# Antibody Fv substitutions against a bacterial carrier domain-containing protein

This site on a bacterial carrier domain-containing protein mixes opposite charges at close range. Lysines and glutamates share one helix, flanked by polar loops and the N-terminal methionine, so a binder has to accommodate both charges while finding nonpolar surface to rest against. All structures and binding outcomes here come from computation, not experiment.

Target sequence: MNKKKFLNEIEEIIEVDAETLSGDELLEDLEDWDSLAVMGFIAMVDRQFSMTLDAEKIGQCKSVNDLCGLLGDKVSK

Starting Fv: VH: EVQLQESGAELVRPGTSVKMSCKAAGYTFTDKAIGWVKQRPGHGLEWIGDIDPEDGEINYNEKFKGKATLTADTSSSTAYMQLSSLTSEDSALYYCARQKSSYIDAFDYWGQGTLVTVSA VL: DIVMTQSPASLSASVGETVTITCRASENIIKYLTWYQQKQGKSPQLLVYNAKNLEEGVPSRFSGSGSGTQFSLKINSLQPEDFGSYYCQHDVDDPLTFGTGTKLEIK

Predicted starting complex, target first:
């Protein structure tokens, strides 16, 4: 999946406008990145990639790019 | 109304280069990427690449690297494609097309096509 | 590269019939499938993006469906202006690739 499409999936979870995220954002600075958003992210990754992420790994991420990194080569660029 | 106006047909010799244009109207040119698509009978549609006029970012299909060069001129709202070292395989109809968004690479508006004929 | 295969390659149908065109991807493209119509001597026109989203101004007799590797375009109550070629395209990753095409002829 192209990175911009993956970023748009995250934008939909946290309900911000499309083309808002660049990947460099710190998760602590995203007001809407809460435990509900984390559950939504886990569900999205499971649905779209058939991958099971746990909340502990997600909690270790600092930036939006770190979230992309959890997917490895399944998110390109 | 969004319009993409392509340059006229080209009759050229093998080994030469050709540069075609795609003039955009009816929207802010820097808001949307411009893609280029090749169409030949029996070969369908092939994506060549795209250019984002805002930052100059270019993505090429690996098959067209070294063949096609994409540029854009924001002052004239015009995208360009140059084809180099022309052969008979380059004889085709070439479209420019506008990308719907940065995360939807569907093409919502297309030019009328530039016909390139490479003849000895 | 992801190979997009369309079926049938051609079909003929009468005005008022309902037809379905299919597109198969060689890899999972999730929802990132686009349909175009190309009338004879004209540029392609966007019909559907993200598998099922109808582009503005496209008649509601067109509908897209599917996910993963199998997708369909359905045309209800075929009209004379619907003849031409139909192409699918994926945009999940680069390179973008187009389907083999389906030619629809009206009897």
């Amino acid at each position: 999946m192209n990175k911009k499409k993956f970023l748009n999936e995250i934008e939909e979870i946290i309900e911000v406008d499309a083309e808002t995220l660049s990947g460099d954002e710190l998760l602590e600075d995203l007001e809407d990145w809460d435990s509900l958003a984390v559950m939504g992210f886990i569900a999205m990754v499971d649905r779209q990639f058939s991958m099971t992420l746990d909340a502990e790994k997600i909690g270790q991420c600092k930036s939006v790019n770190d979230l992309c990194g959890l997917l490895g080569d399944k998110v390109s660029k | 109304e969004v319009q993409l106006q392509e340059s006229g047909a080209e009759l050229v010799r093998p080994g030469t280069s050709v540069k075609m244009s795609c003039k955009a109207a009816g929207y802010t040119f820097t808001d949307k990427a411009i893609g280029w698509v090749k169409q030949r009978p029996g070969h369908g549609l092939e994506w060549i690449g795209d250019i984002d006029p805002e930052d100059g970012e270019i993505n090429y299909n690996e098959k067209f690297k070294g063949k096609a060069t994409l540029t854009a001129d924001t002052s004239s709202s015009t995208a360009y494609m140059q084809l180099s070292s022309l052969t008979s395989e380059d004889s085709a109809l070439y479209y420019c097309a506008r990308q719907k968004s940065s995360y939807i690479d569907a093409f919502d508006y297309w030019g009328q096509g530039t016909l390139v004929t490479v003849s000895a | 590269d992801i190979v997009m295969t369309q079926s049938p390659a051609s079909l003929s149908a009468s005005v008022g019939e309902t037809v379905t065109i299919t597109c198969r991807a060689s890899e999972n493209i999730i929802k990132y499938l686009t349909w175009y119509q190309q009338k004879q001597g004209k540029s392609p026109q966007l019909l559907v993006y993200n598998a099922k989203n109808l582009e503005e101004g496209v008649p509601s007799r067109f509908s897209g469906s599917g996910s993963g590797t199998q997708f369909s375009l359905k045309i209800n109550s075929l009209q004379p202006e619907d003849f031409g070629s139909y192409y699918c395209q994926h945009d999940v990753d680069d390179p973008l690739t187009f389907g083999t095409g389906t030619k629809l002829e009206i009897k």

Numbering is sequential along each chain rather than by an antibody scheme. Binder residues are marked VH or VL, and unmarked residues belong to the target.

Trial 1. The substitutions are VH Y103R + VL V92I + VL D94Y. In the starting design, VH Y103 in CDR-H3 lies against K4, N8, A18 and E19. In CDR-L3, VL V92 shares a backbone hydrogen bond with N2, which VL D94 only grazes. Here is the call for this trio: predicted binding is sharply up, and the variant becomes the current lead. VH R103 forms a salt bridge with E11, hydrogen-bonds to the L21 backbone and reaches L7. VL I92 adds packing against M1, while VL Y94 rests on N2 and hydrogen-bonds to K4. Both charge pairing and added packing plausibly help, but their shares cannot be separated.

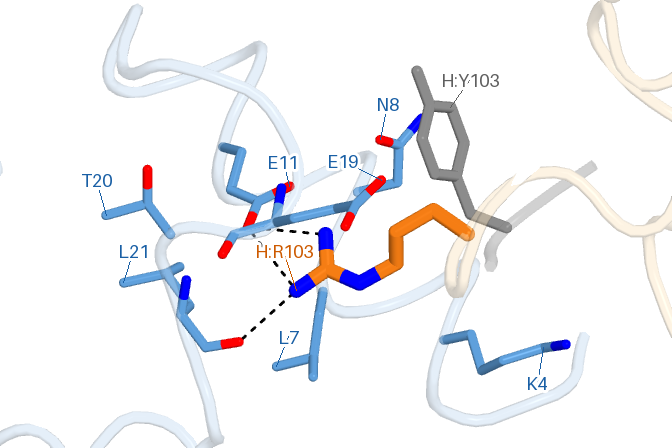
VH Y103R, with the old side chain in gray, the new one in orange and target residues including K4, L7, E11, E19 and L21 in blue. The close-ups each come from a single predicted structure, whose polar contacts are dashed; a bond that most other predictions lack is treated as absent in the text.

Trial 2. VL I30V + VL Y32L alters CDR-L1, where VL I30 touches E9 and Q48, and VL Y32 lies against K5 and E9 and hydrogen-bonds to the latter. Per the model, binding moves steeply downward relative to the current lead, which stays. VL V30 keeps only Q48 and VL L32 only K5, and VL N28 loses its hold on Q48. Leaving E9 without either partner is a likely cost.

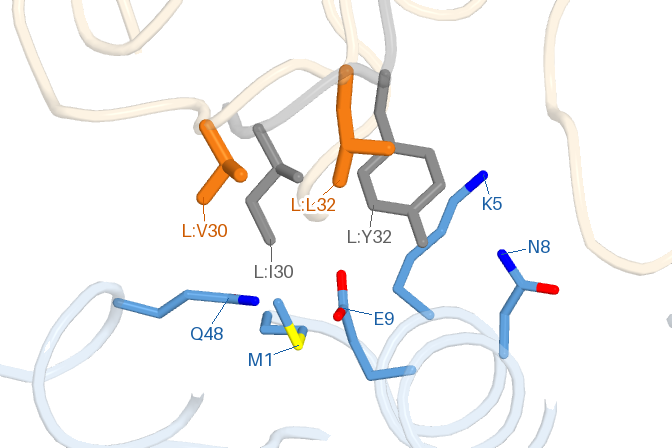
VL I30V + VL Y32L near target K5, E9 and Q48.

Trial 3. VL D93N neutralizes a CDR-L3 aspartate that touches M1 and hydrogen-bonds to its backbone and to S76. The binder with this substitution is predicted to underperform the current lead and is set aside. VL N93 still touches M1 but makes neither hydrogen bond, suggesting that the amide replaces the carboxylate poorly in this setting.

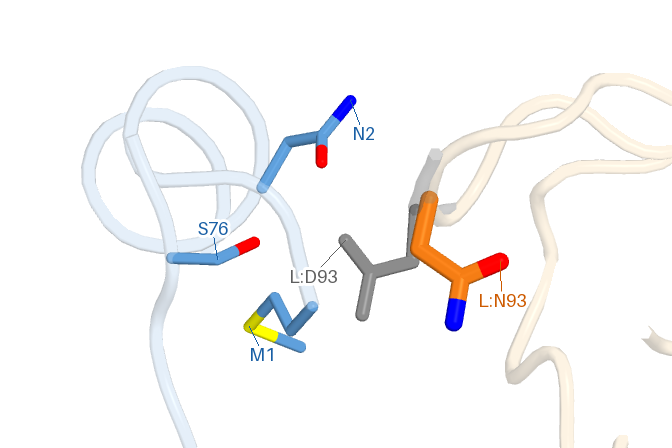
VL D93N beside target M1, N2 and S76.

Trial 4. VH K32H + VL I92V changes a CDR-H1 lysine with no steady target contact and the isoleucine resting on M1. If the pair is introduced, the computed verdict for binding is severe impairment, so it is not kept. VH H32 also makes no lasting contact. VL V92 retains the backbone bond to N2 but loses M1. The missing methyl group may matter, although an indirect effect of the histidine cannot be excluded.

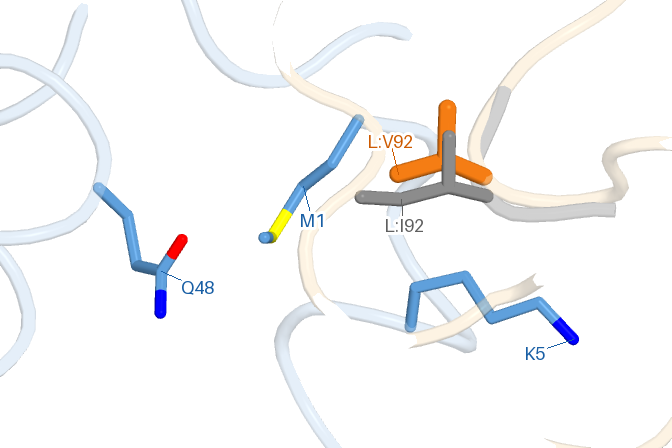
VL I92V with target M1, K5 and Q48.

Trial 5. VL I30P puts proline in place of the isoleucine lying against E9 and Q48. All told, this variant is expected to bind the target more weakly, and the current lead stands. VL P30 reaches only Q48, while VL N28 and VL Y32 lose packing against Q48 and E9, respectively. Proline's constrained backbone may shift its neighbors in the loop.

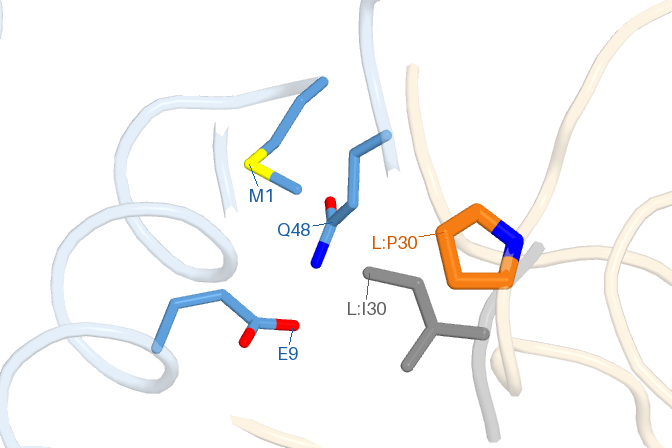
VL I30P near target M1, E9 and Q48.

Trial 6. VH N59Q + VH R103N replaces a CDR-H2 asparagine without stable contacts and the arginine that engages E11, L7 and the L21 backbone. The call for this pair is that predicted binding is far down, and it is dropped. The model cannot place the variant reliably, so its contacts are unknown. A short, neutral asparagine cannot reproduce the salt bridge, which makes VH 103 the likelier source of the loss.

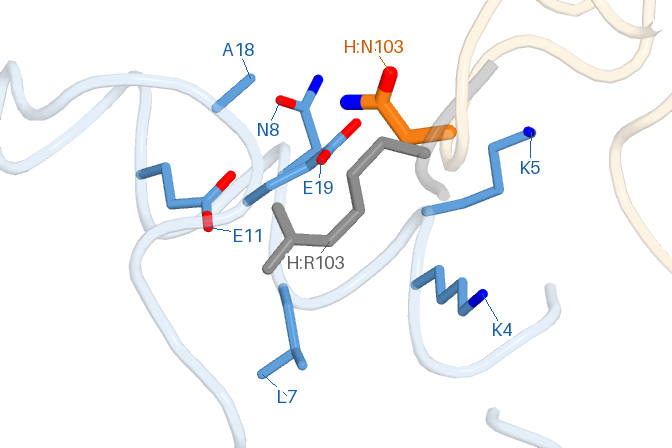
VH R103N with target residues including L7, N8, E11 and E19.

Trial 7. VL I30G + VL D93N removes the side chain touching E9 and Q48 and neutralizes the aspartate bonded to M1 and S76. Per the model, binding moves upward, and this variant becomes the current lead. Both new residues only brush the target, but VL N28 gains a hydrogen bond to the R47 backbone while giving up some contact with Q48. Since VL D93N alone is unfavorable, glycine appears to help, at least alongside it. Its flexibility may let CDR-L1 settle in a way that isoleucine, valine and proline do not allow.

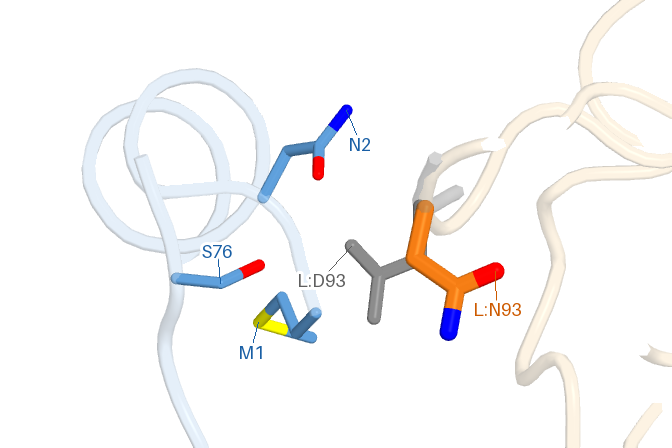
VL D93N with target M1, N2 and S76.

Trial 8. VH S102R + VL K31Y exchanges a serine hydrogen-bonded to E19 and a lysine salt-bridged to E12. The binder with these substitutions roughly matches the current lead in predicted binding and does not replace it. VH R102 keeps the backbone bond to E19 and lies against it, while VL Y31 hydrogen-bonds to N8. The new contacts may simply offset those lost.

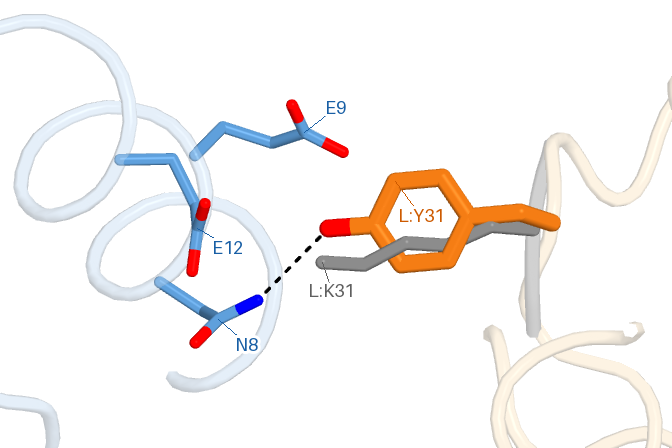
VL K31Y near target N8, E9 and E12.

Trial 9. VH S102E + VL Y32F changes the same serine and the tyrosine that hydrogen-bonds to E9 and the K5 backbone. With both introduced, the modelled verdict for binding is impairment, and neither is kept. VH E102 brings a negative charge close to E19. VL F32 lies against K5 and E9 but loses the hydrogen bonds. Repulsion, the missing hydroxyl or both could be responsible.

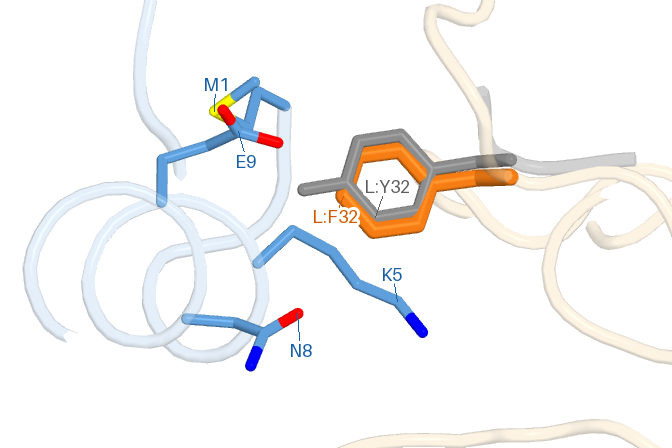
VL Y32F beside target K5, N8 and E9.

Trial 10. VH D105E + VL D91G alters two aspartates that form salt bridges with K5. VH D105 also pairs with K4, and VL D91 also packs against K5. All told, the variant is predicted to bind more weakly, leaving the current lead in place. VH E105 keeps K5 and hydrogen-bonds to N2 but loses K4, while VL G91 retains only a backbone bond to K5. Thinner coverage of the lysines is a plausible cause.

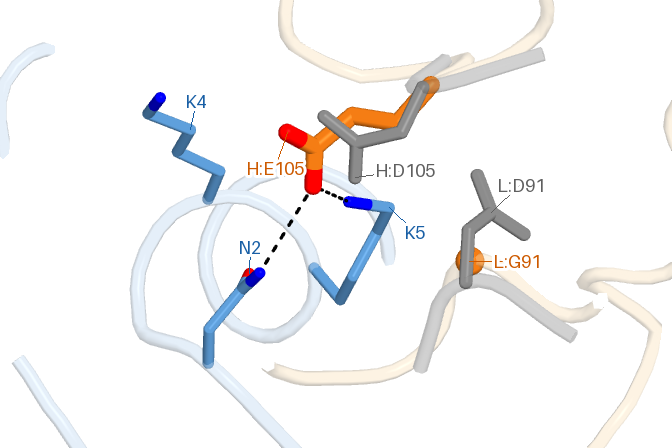
VH D105E + VL D91G with target N2, K4 and K5.

Trial 11. VL D91Y alone replaces the CDR-L3 aspartate that meets K5 through a salt bridge, packing and a backbone bond. Here the call is that computed binding is up, making this the current lead. VL Y91 keeps only the packing, and K4 switches its salt bridge from VH D105 to VH E57. The ring probably suits the hydrocarbon stretch of K5, whose charge is still met by VH D105.

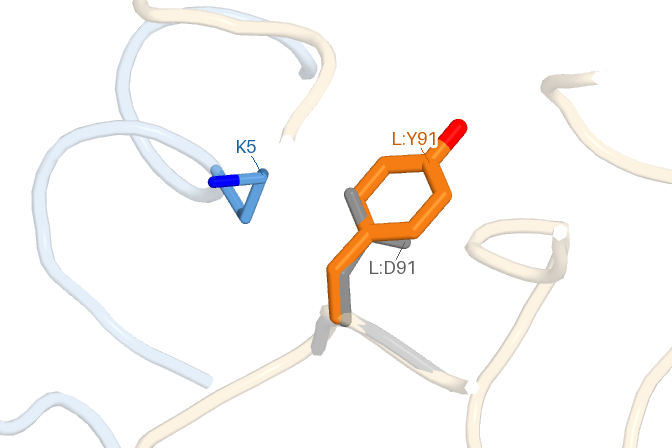
VL D91Y next to target K5.

Trial 12. VL I29Y enlarges a CDR-L1 residue that scarcely reaches Q48. Per the model, binding moves far downward from the current lead, which is retained. No dependable binding arrangement emerges, so contacts do not explain the result. One possibility is that the ring disrupts the loop's own packing.

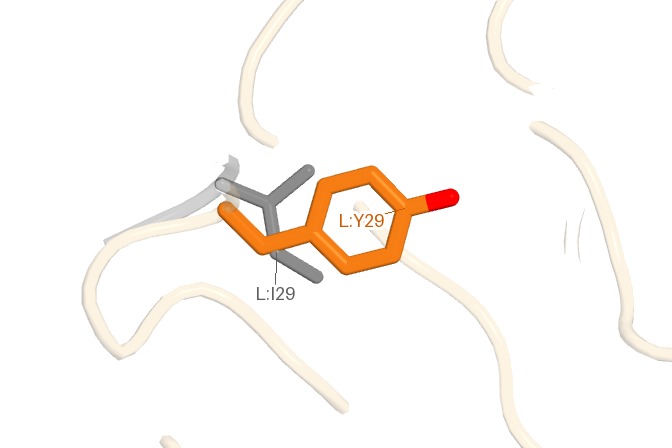
VL I29Y laid onto the earlier design's pose, with no target residue close enough to be drawn.

Trial 13. The substitutions are VH S101Y + VL I92N + VL N93S. VH S101 grazes E19, both VL residues touch M1, and VL I92 also has its backbone bond to N2. This binder is predicted to underperform the current lead by a wide margin and is discarded. Its placement on the target is uncertain. Crowding near E19 and lost nonpolar contact with M1 are both possible, but neither is isolated.

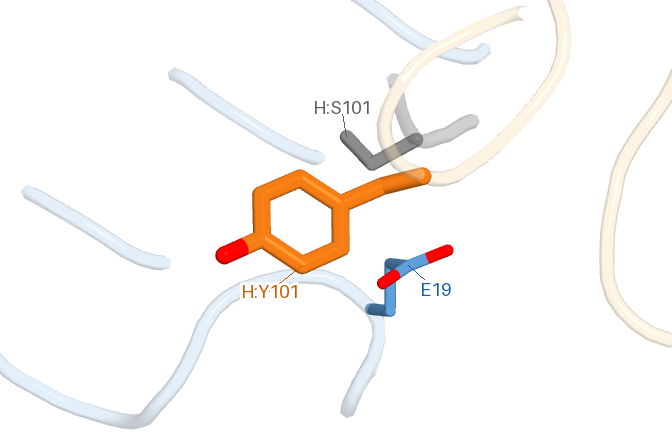
VH S101Y laid onto the earlier design's pose, near target E19.

Trial 14. VL G30I + VL Y91D + VL N93S changes the glycine skimming Q48, the tyrosine on K5 and the asparagine on M1. If all three are introduced, the predicted verdict for binding is heavy impairment, so the current lead stays. VL I30 touches M1, E9 and Q48, and VL D91 regains its K5 salt bridge. However, VL S93 hardly reaches the target, VH E57 loses K4 and VH R103 loses L7. Reversing two previously adopted substitutions probably contributes, despite the local contacts it restores.

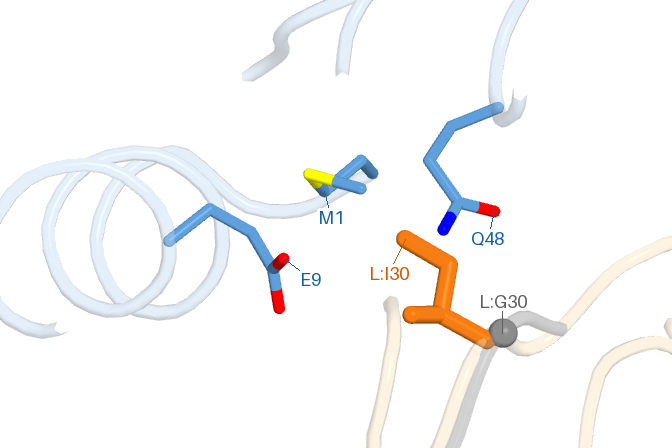
VL G30I near target M1, E9 and Q48.

Trial 15. VH R103Y + VL I92V restores two starting residues, replacing the arginine paired with E11 and the isoleucine against M1. All told, the variant is expected to bind far more weakly and is not kept. It yields no trustworthy bound structure. The result agrees with the earlier losses at these positions without separating their effects.

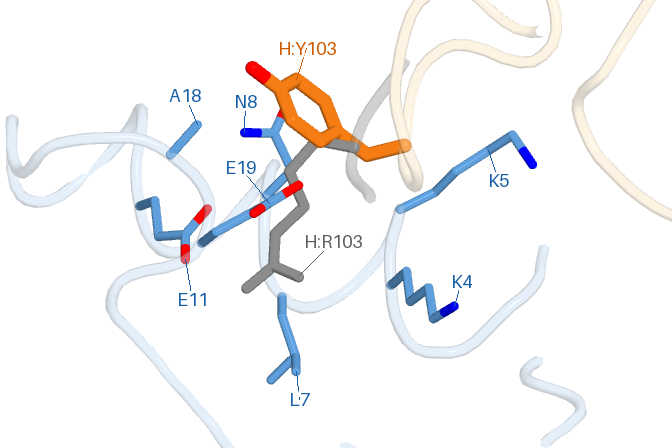
VH R103Y with target residues including K4, L7, E11 and E19.

The best design overall comes from trial 11 and carries VH Y103R + VL I30G + VL D91Y + VL V92I + VL D93N + VL D94Y. It is predicted to bind far better than the start, with a confidently modelled interface.

Final Fv: VH: EVQLQESGAELVRPGTSVKMSCKAAGYTFTDKAIGWVKQRPGHGLEWIGDIDPEDGEINYNEKFKGKATLTADTSSSTAYMQLSSLTSEDSALYYCARQKSSRIDAFDYWGQGTLVTVSA VL: DIVMTQSPASLSASVGETVTITCRASENIGKYLTWYQQKQGKSPQLLVYNAKNLEEGVPSRFSGSGSGTQFSLKINSLQPEDFGSYYCQHYINYPLTFGTGTKLEIK

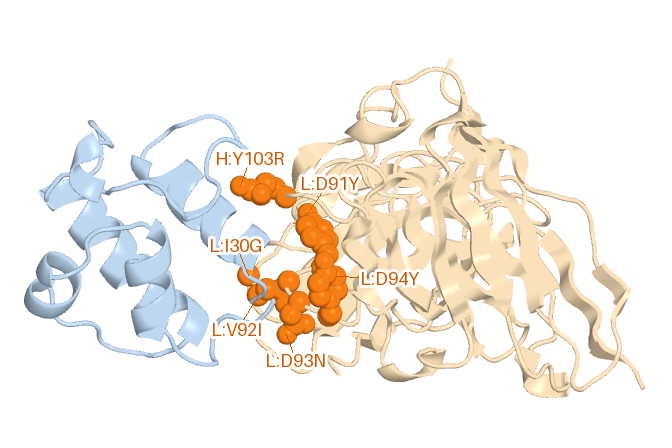
The whole final complex, with the target in pale blue, the binder in pale orange and side chains that differ from the start as orange spheres.

For this target, the predictions favor pairing charges while covering nearby nonpolar surface. In VH, that means arginine at 103 for E11 and the L21 backbone, a hydrogen-bonding residue at 102 for E19, and acids at 57 and 105 for K4 and K5. In VL, they favor tyrosine at 91 against K5, tyrosine at 32 with its hydroxyl available to E9, and isoleucine at 92 against M1. Glycine at VL 30 is favored together with asparagine at VL 93.

The predictions disfavor proline at VL 30, tyrosine at VL 29 and VL D93N without the glycine. On the less direct evidence of combined substitutions, they also argue against an acid at VH 102, smaller residues at VL 92, and replacing VH R103 or VL Y32.